The starting design is a 125-residue nanobody (VHH) modelled against a bacterial HTH HARE-type domain-containing protein, and it meets the target with all three CDR loops. Every structure and every effect on binding described here is calculated, and none has been measured.

Target sequence: MKKMKNGKIIRKKRSKPTSYEAAKSLVTITEEVTAQVLIDRLIDLGRREIPTKRSLSAMMKKDRDFETVPTTSSRGPTTFRRIA

Starting nanobody: DVQLVESGGGLVNPGGSLRLSCAASGRTSSISTMGWFRQAPGKEREFVVAIIADVPIKDAVSLEGRFTISRDNAKNTVYLQINSLRPEDTAVYYCASLFSSKSVITRKPDSVDYWGQGTLVTVSS

In silico complex, binder last:
């Protein structure tokens, strides 16, 4: 939620398309990845702003271009497949 | 199994340009990263540039702006444009690809899953 202050400029959210779109652009269609793989790729590209694993995973869960991949283990990171 | 075939190597004068091609065939849907390495005489094979999906990944050599990778999805082909060629660029250039499960970029030859046979670039001195 936005923060309210007495007449001072309220910091707005950064543009979501630059960070998330950058991460998503590193995934080919049909590829199965975890959020950590994308973080590692963003770091390798030298990006200054790296999303947290939790934030990235949450956005991927909301994105209709990804689906979660069922695993045989109840442990471990969520695996996503890019479908579009 | 994936097959990579390079072409476009040859002899060029300093300051010239070359465009190398790497055509991929076989099970290309398992490939997310393609790129180029080179090996000069007496040296280890070194990373030049790669592309993950549509995003280039570069090393210090390619950061001079002389090496540009691009991809033609219709032909399953990646290209290496080399401009302002120098005698130090003389090497065998190898196309490389990786399975999509890898989290670390292909800067090391040991991480590469498929290699082409290489194409020789000679820059006269």
């Amino acid at each position: 939620m936005k923060k309210m202050k007495n007449g001072k400029i309220i910091r707005k959210k950064r543009s979501k398309p630059t960070s998330y779109e950058a991460a998503k652009s590193l995934v080919t269609i049909t590829e199965e990845v975890t959020a950590q793989v994308l973080i590692d790729r963003l770091i390798d590209l030298g990006r200054r702003e790296i999303p947290t694993k939790r934030s990235l995973s949450a956005m991927m869960k909301k994105d209709r271009d990804f689906e979660t991949v069922p695993t045989t283990s109840s442990r471990g990171p969520t695996t996503f497949r890019r479908i579009a | 199994d994936v097959q990579l075939v390079e072409s476009g190597g040859g002899l060029v004068n300093p300051g010239g340009s070359l465009r190398l091609s790497c055509a991929a065939s076989g099970r290309t849907s398992s490939i997310s990263t393609m790129g180029w390495f080179r090996q000069a005489p007496g040296k280890e094979r070194e990373f030049v540039v790669a592309i993950i999906a549509d995003v280039p990944i570069k090393d210090a050599v390619s950061l001079e702006g002389r090496f540009t990778i691009s991809r033609d999805n219709a032909k399953n082909t990646v290209y290496l444009q080399i401009n302002s060629l120098r005698p130090e660029d003389t090497a065998v250039y190898y196309c490389a690809s990786l399975f999509s499960s890898k989290s670390v970029i292909t800067r090391k030859p040991d991480s590469v899953d498929y290699w082409g046979q290489g194409t020789l670039v000679t820059v006269s001195s």

Residues are numbered sequentially along each chain, without an antibody numbering scheme. The nanobody's CDR2 covers a largely hydrophobic patch: Ile52, Ala53 and Val55 rest on target Leu26, Val55 and Ile57 on target Leu45, and Ile52 also reaches target Arg41. Ser32 in CDR1 and Ser100 in CDR3 lie against Glu31 on a target strand, with the Ser100 backbone hydrogen bonding to target Arg41. Further along CDR3, Ser103 sits against Val37 and Asp40 on a target helix. Each substitution below is in the nanobody, and each variant is built on, and compared with, the best design so far.

With Ser32Gln + Ile57Phe, predicted affinity falls. Ser32 in CDR1 originally lies against target Glu31, and Ile57 in CDR2 against target Leu45. Both replacements are bulkier, so crowding is plausible, but the variant has no reliable modelled pose to show it. Neither substitution can be blamed individually.

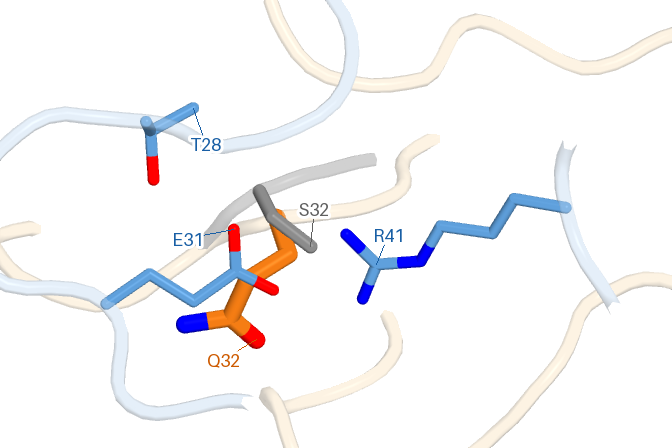
Ser32Gln near target Thr28, Glu31 and Arg41, with the old side chain in gray, the new one in orange and target residues in blue. Throughout, dashed lines are the polar contacts of just the one model drawn; the description keeps to bonds found in a majority of the models.

Ile31Asp leaves predicted affinity about where it was. The CDR1 isoleucine only grazes target Thr28, and the aspartate makes no consistent contact, while Val104 in CDR3 comes to rest on target Asp40. Swapping a hydrocarbon for a charge to so little effect suggests that this position is peripheral. The variant is not kept.

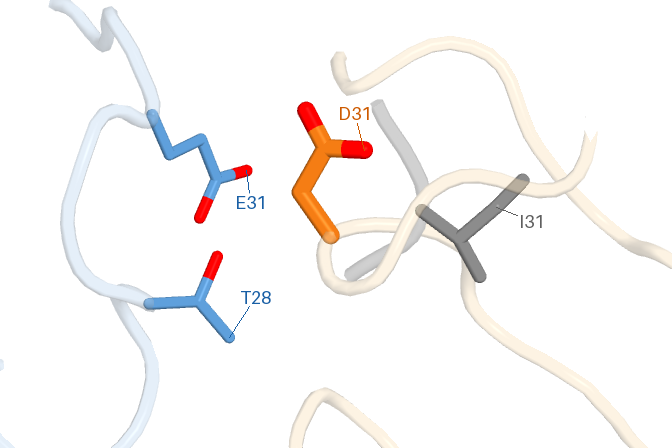
Ile31Asp with target Thr28 and Glu31.

The calculation is also indifferent to Ser32Ala + Val104Asn. Alanine lies against target Glu31 just as serine does, so that contact needs no hydroxyl. In CDR3, Val104 has only a glancing contact with target Asp44, whereas the asparagine leans on target Arg41. The new contact brings the pair no net advantage, and both substitutions are dropped.

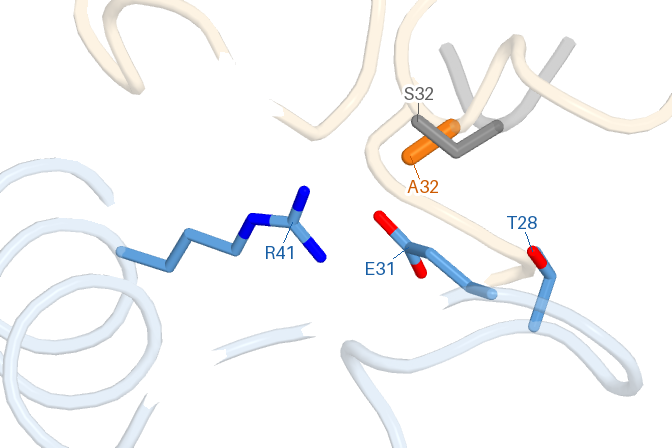
Ser32Ala with target Thr28, Glu31 and Arg41.

Ile52Leu produces no appreciable change in predicted affinity. Both isomers fit against target Leu26 and Arg41, as one might expect when size and hydrophobicity are preserved. Nearby, Val55 loses its contact with target Leu45 and Ile105 of CDR3 picks one up, which may be an even trade. Ile52 stays.

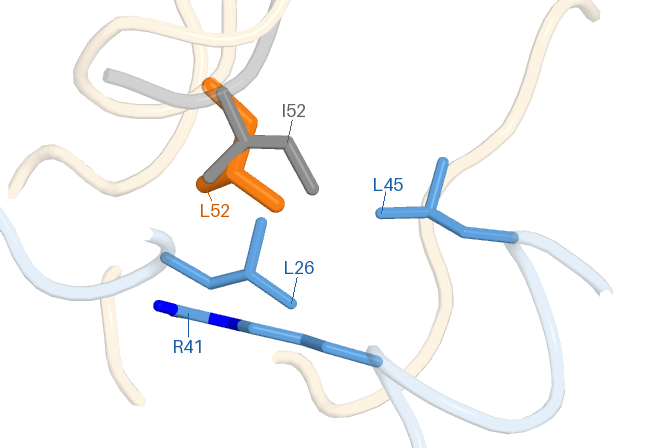
Ile52Leu with target Leu26, Arg41 and Leu45.

Val55Leu is neither favored nor disfavored by the calculation. The CDR2 valine touches both Leu26 and Leu45 of the target, and leucine offers the same chemistry with an extra carbon. The pose of this variant is too uncertain to say where that carbon goes, so the contacts cannot explain the result. Val55 is retained.

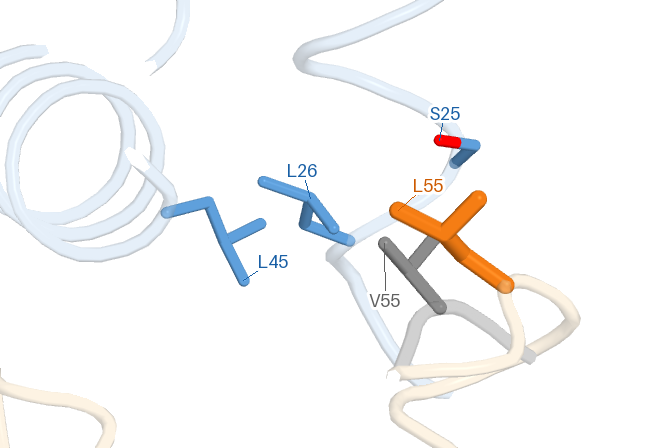
Val55Leu with target Ser25, Leu26 and Leu45.

For Ile57Val, predicted affinity holds steady. The shorter side chain still reaches target Leu45, and Val104 gains a contact with target Asp40. A smaller branched hydrocarbon seems sufficient at this spot in CDR2, but it offers no advantage, so the starting design remains the best so far.

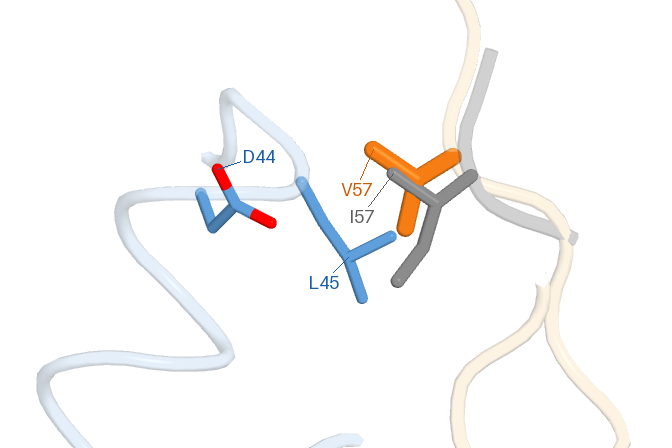
Ile57Val with target Asp44 and Leu45.

Thr106Val raises predicted affinity sharply. The threonine, in CDR3, has no lasting contact with the target. Valine lies against target Asp44 and hydrogen bonds to it through its own backbone. Other residues join in along the same helix: the Val104 backbone bonds to target Asp40, Ile105 rests on Asp40, and Ile57 reaches Asp44, although Val55 lets go of target Leu45.

Threonine and valine have nearly the same shape, differing by a hydroxyl versus a methyl. Since the new hydrogen bonds use the nanobody's main chain, a reasonable inference is that valine helps the loop settle where its backbone can meet the target's aspartates. This variant becomes the best design so far.

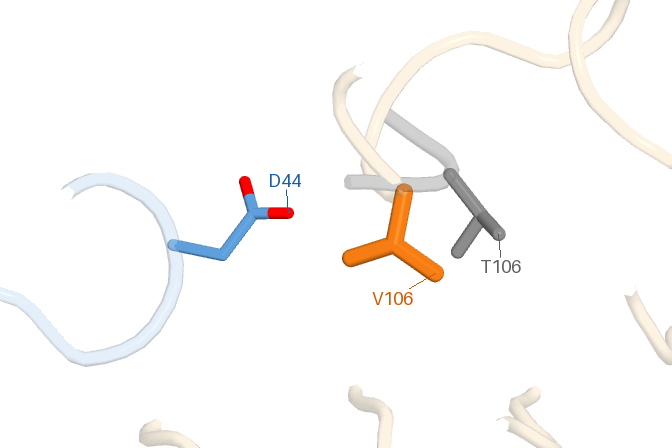
Thr106Val with target Asp44, the previous nanobody being superimposed on the new pose.

Ser100Ala + Ile105Arg is favored by the calculation. At position 105, isoleucine lies across target Asp40, Ile43 and Asp44. Arginine keeps those contacts and adds a salt bridge to Asp44, which makes chemical sense: its aliphatic stem can cover the helix surface while its charged tip meets a carboxylate. Ala100 stays against target Glu31 but loses the backbone hydrogen bond to target Arg41.

Elsewhere, Ser101 gains a hydrogen bond to the backbone of target Glu32, while the bonds from Ser32 to target Glu31 and from the Val104 backbone to target Asp40 disappear. The salt bridge is an attractive explanation, but this variant cannot divide the credit between its substitutions. Both are carried forward.

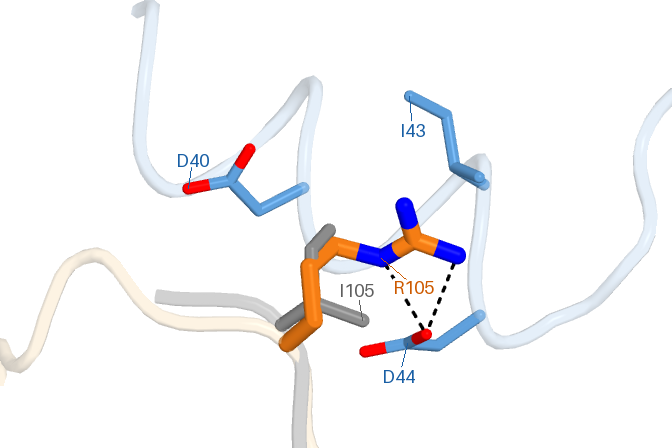
Ile105Arg with target Asp40, Ile43 and Asp44.

Arg105Trp brings a steep fall in predicted affinity. Tryptophan still covers target Ile43 and Asp44, but the salt bridge and the contact with target Asp40 are gone. Ser32 regains its hydrogen bond to target Glu31 and Val55 returns to target Leu45, without rescuing the variant. A large neutral ring appears to be a poor replacement for a positive charge between these aspartates, and Arg105 stays.

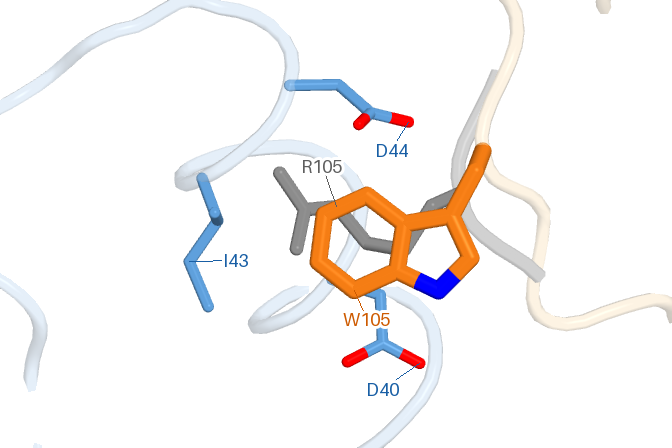
Arg105Trp with target Asp40, Ile43 and Asp44.

Arg107Gly is strongly disfavored by the calculation. This CDR3 arginine hydrogen bonds to the backbone of target Asp44, whereas glycine has no stable contact with the target. The Ser32 bond to target Glu31 reappears here too. The loss probably reflects removal of a long, positively charged hydrogen bond donor beside an acidic surface, and glycine may also loosen the loop. Arg107 is retained.

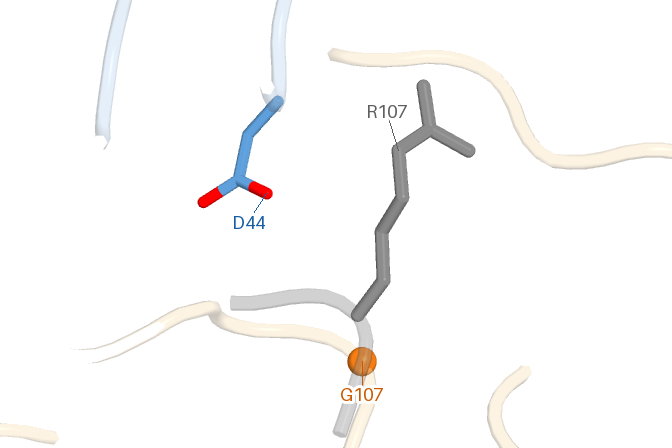
Arg107Gly with target Asp44.

With Val104Lys, predicted affinity is essentially unchanged. Valine and lysine alike only brush target Asp40 and Asp44, and Ser101 loses its bond to the backbone of target Glu32. Lysine forms no salt bridge despite the nearby acids, which suggests that a positive charge has to be suitably placed to help. The substitution is not adopted.

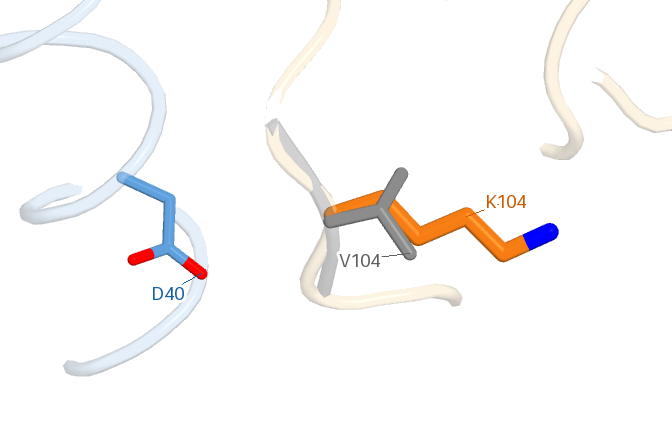
Val104Lys with target Asp40.

Predicted affinity drops a long way with Val104Leu + Arg107Gln. Leucine remains as marginal to target Asp40 and Asp44 as valine, while glutamine fails to maintain the arginine's hydrogen bond to the Asp44 backbone. Ser101 again loses its bond to target Glu32, and Ser32 gains the one to target Glu31. Position 107 is the likelier cause, given that glycine there is costly on its own and position 104 tolerates lysine, though the pair does not prove it. Neither substitution is kept.

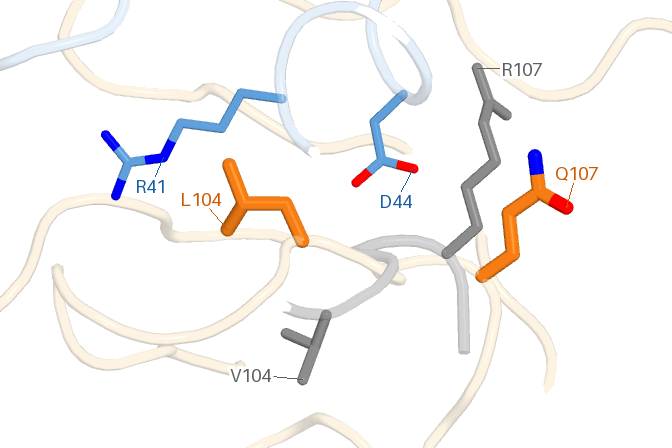
Val104Leu + Arg107Gln with target Arg41 and Asp44, the previous nanobody being superimposed on the new pose.

The calculation heavily disfavors Ala53Pro. The CDR2 alanine rests on target Leu26, and proline keeps that contact while also reaching target Thr28, so the contacts do not account for the loss. Proline restricts backbone angles and removes an amide hydrogen, either of which could disturb the loop. Ala53 stays.

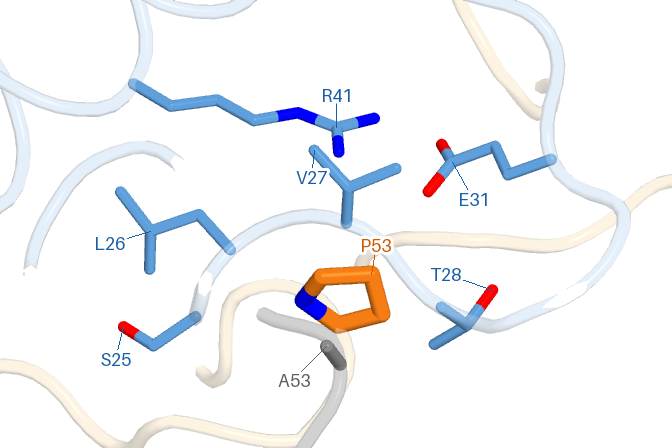
Ala53Pro with target Ser25, Leu26, Val27, Thr28, Glu31 and Arg41.

Arg105Lys lowers predicted affinity substantially. Lysine keeps the positive charge and forms a salt bridge, but to target Asp40 instead of Asp44, and it gives up the arginine's close fit across target Asp40, Ile43 and Asp44. The returning bond from Ser32 to target Glu31 does not compensate. Taken with the tryptophan variant, this suggests that neither charge nor bulk is enough. Arginine, with its reach and flat guanidinium group, supplies both coverage and the Asp44 salt bridge, and it remains in place.

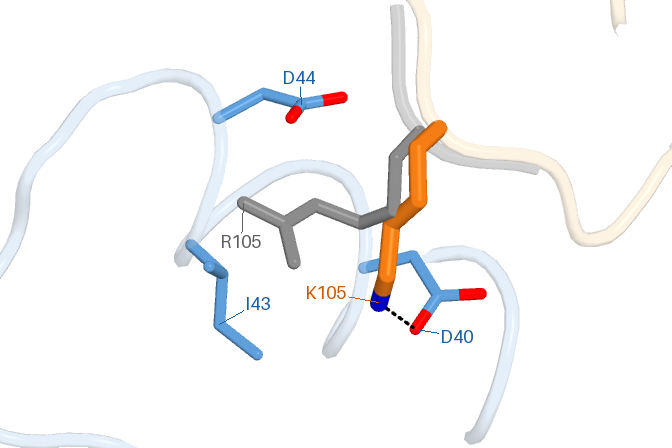
Arg105Lys with target Asp40, Ile43 and Asp44.

Predicted affinity rises with Ser101Gly. The CDR3 serine hydrogen bonds to the backbone of target Glu32, whereas glycine uses its own backbone to bond to target Glu31. The Val104 backbone also recovers its bond to target Asp40. Glycine allows conformations that other residues find difficult, and it may let the loop meet the strand and the helix more comfortably at the same time. This is now the best design so far.

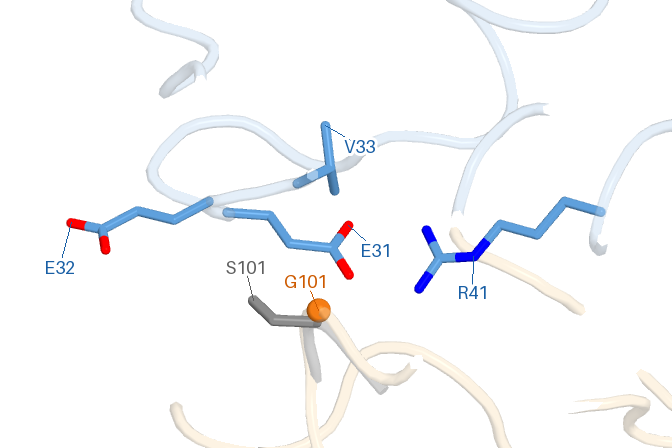
Ser101Gly with target Glu31, Glu32, Val33 and Arg41.

Ala53Asn + Pro56Thr makes little difference to predicted affinity. Asparagine keeps the alanine's contact with target Leu26, extends to target Val27 and Thr28, and hydrogen bonds to the backbone of target Ser25. Threonine, like the proline it replaces in CDR2, only skims target Leu45, and Arg107 settles against target Asp44. The added contacts yield no net gain, perhaps because burying a polar amide has its own cost. Position 53 evidently has room for more than alanine, so size alone is unlikely to explain the proline result. The pair is not carried forward.

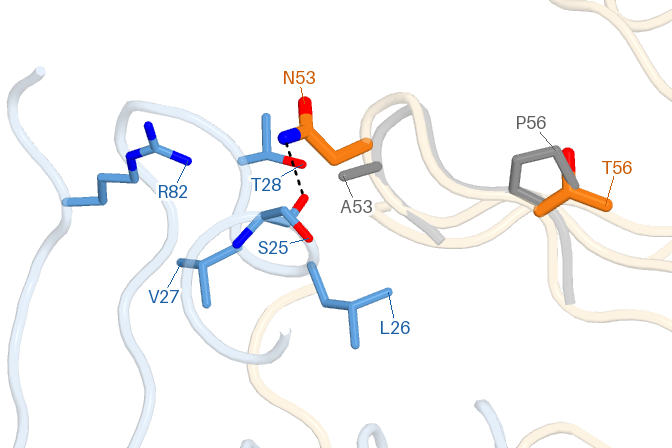
Ala53Asn + Pro56Thr with target Ser25, Leu26, Val27, Thr28 and Arg82.

Ile52Asp + Ile57Arg sends predicted affinity far down. Ile52 normally lies against target Leu26 and Arg41, and Ile57 against target Asp44 and Leu45. On paper, each new charge could pair with an opposite one on the target, but the variant yields no trustworthy pose. The likely problem is the loss of hydrophobic cover over the target's leucines, although the separate effects are unknown. Both isoleucines stay.

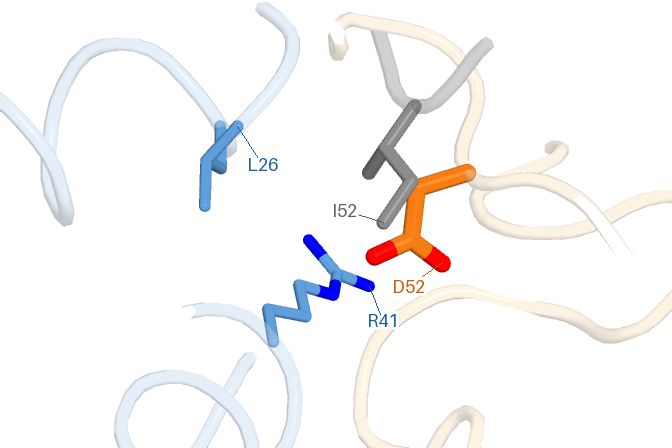
Ile52Asp with target Leu26 and Arg41.

The best design overall carries Ser100Ala + Ser101Gly + Ile105Arg + Thr106Val, all in CDR3. Its predicted affinity is far above that of the starting design, and its interface is modelled with confidence.

Final nanobody: DVQLVESGGGLVNPGGSLRLSCAASGRTSSISTMGWFRQAPGKEREFVVAIIADVPIKDAVSLEGRFTISRDNAKNTVYLQINSLRPEDTAVYYCASLFAGKSVRVRKPDSVDYWGQGTLVTVSS

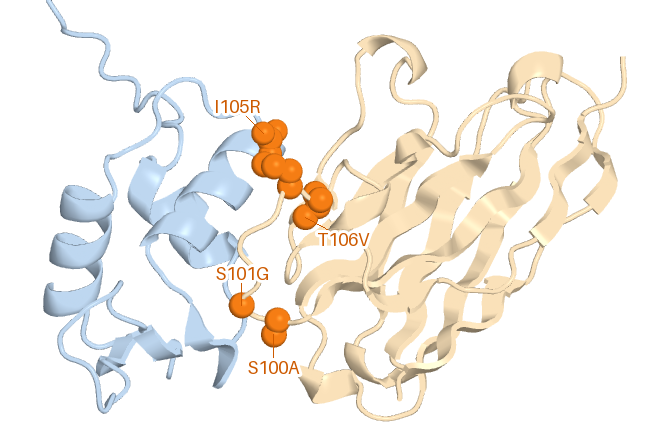
The final complex, with the target in pale blue, the nanobody in pale orange and the side chains that differ from the start as orange spheres.

The predictions favor a binder that engages the target's acidic helix at Asp40 and Asp44. In the final model, nanobody Ser103 and the Val104 backbone hydrogen bond to Asp40, the Val106 backbone bonds to Asp44, and both Arg105 and Arg107 form salt bridges with Asp44. Valine is preferred to threonine at 106, and arginine to the alternatives tried at 105 and 107. Beside target Glu31, the favored design has small residues: glycine at 101, alanine at 100, and the original Ser32, which bonds to target Glu31 and Arg41. Over target Leu26 and Leu45, the calculations support keeping aliphatic CDR2 side chains at 52, 55 and 57, with some freedom in their exact shape.

The substitutions to avoid, by these predictions, are tryptophan or lysine at 105, removal of Arg107, proline at 53, charges at 52 and 57 together, and the bulkier Ser32Gln + Ile57Phe pair. The side chains tried at nanobody positions 31 and 104 offer no predicted gain, and extra contacts or extra positive charge do not by themselves make a more favored design.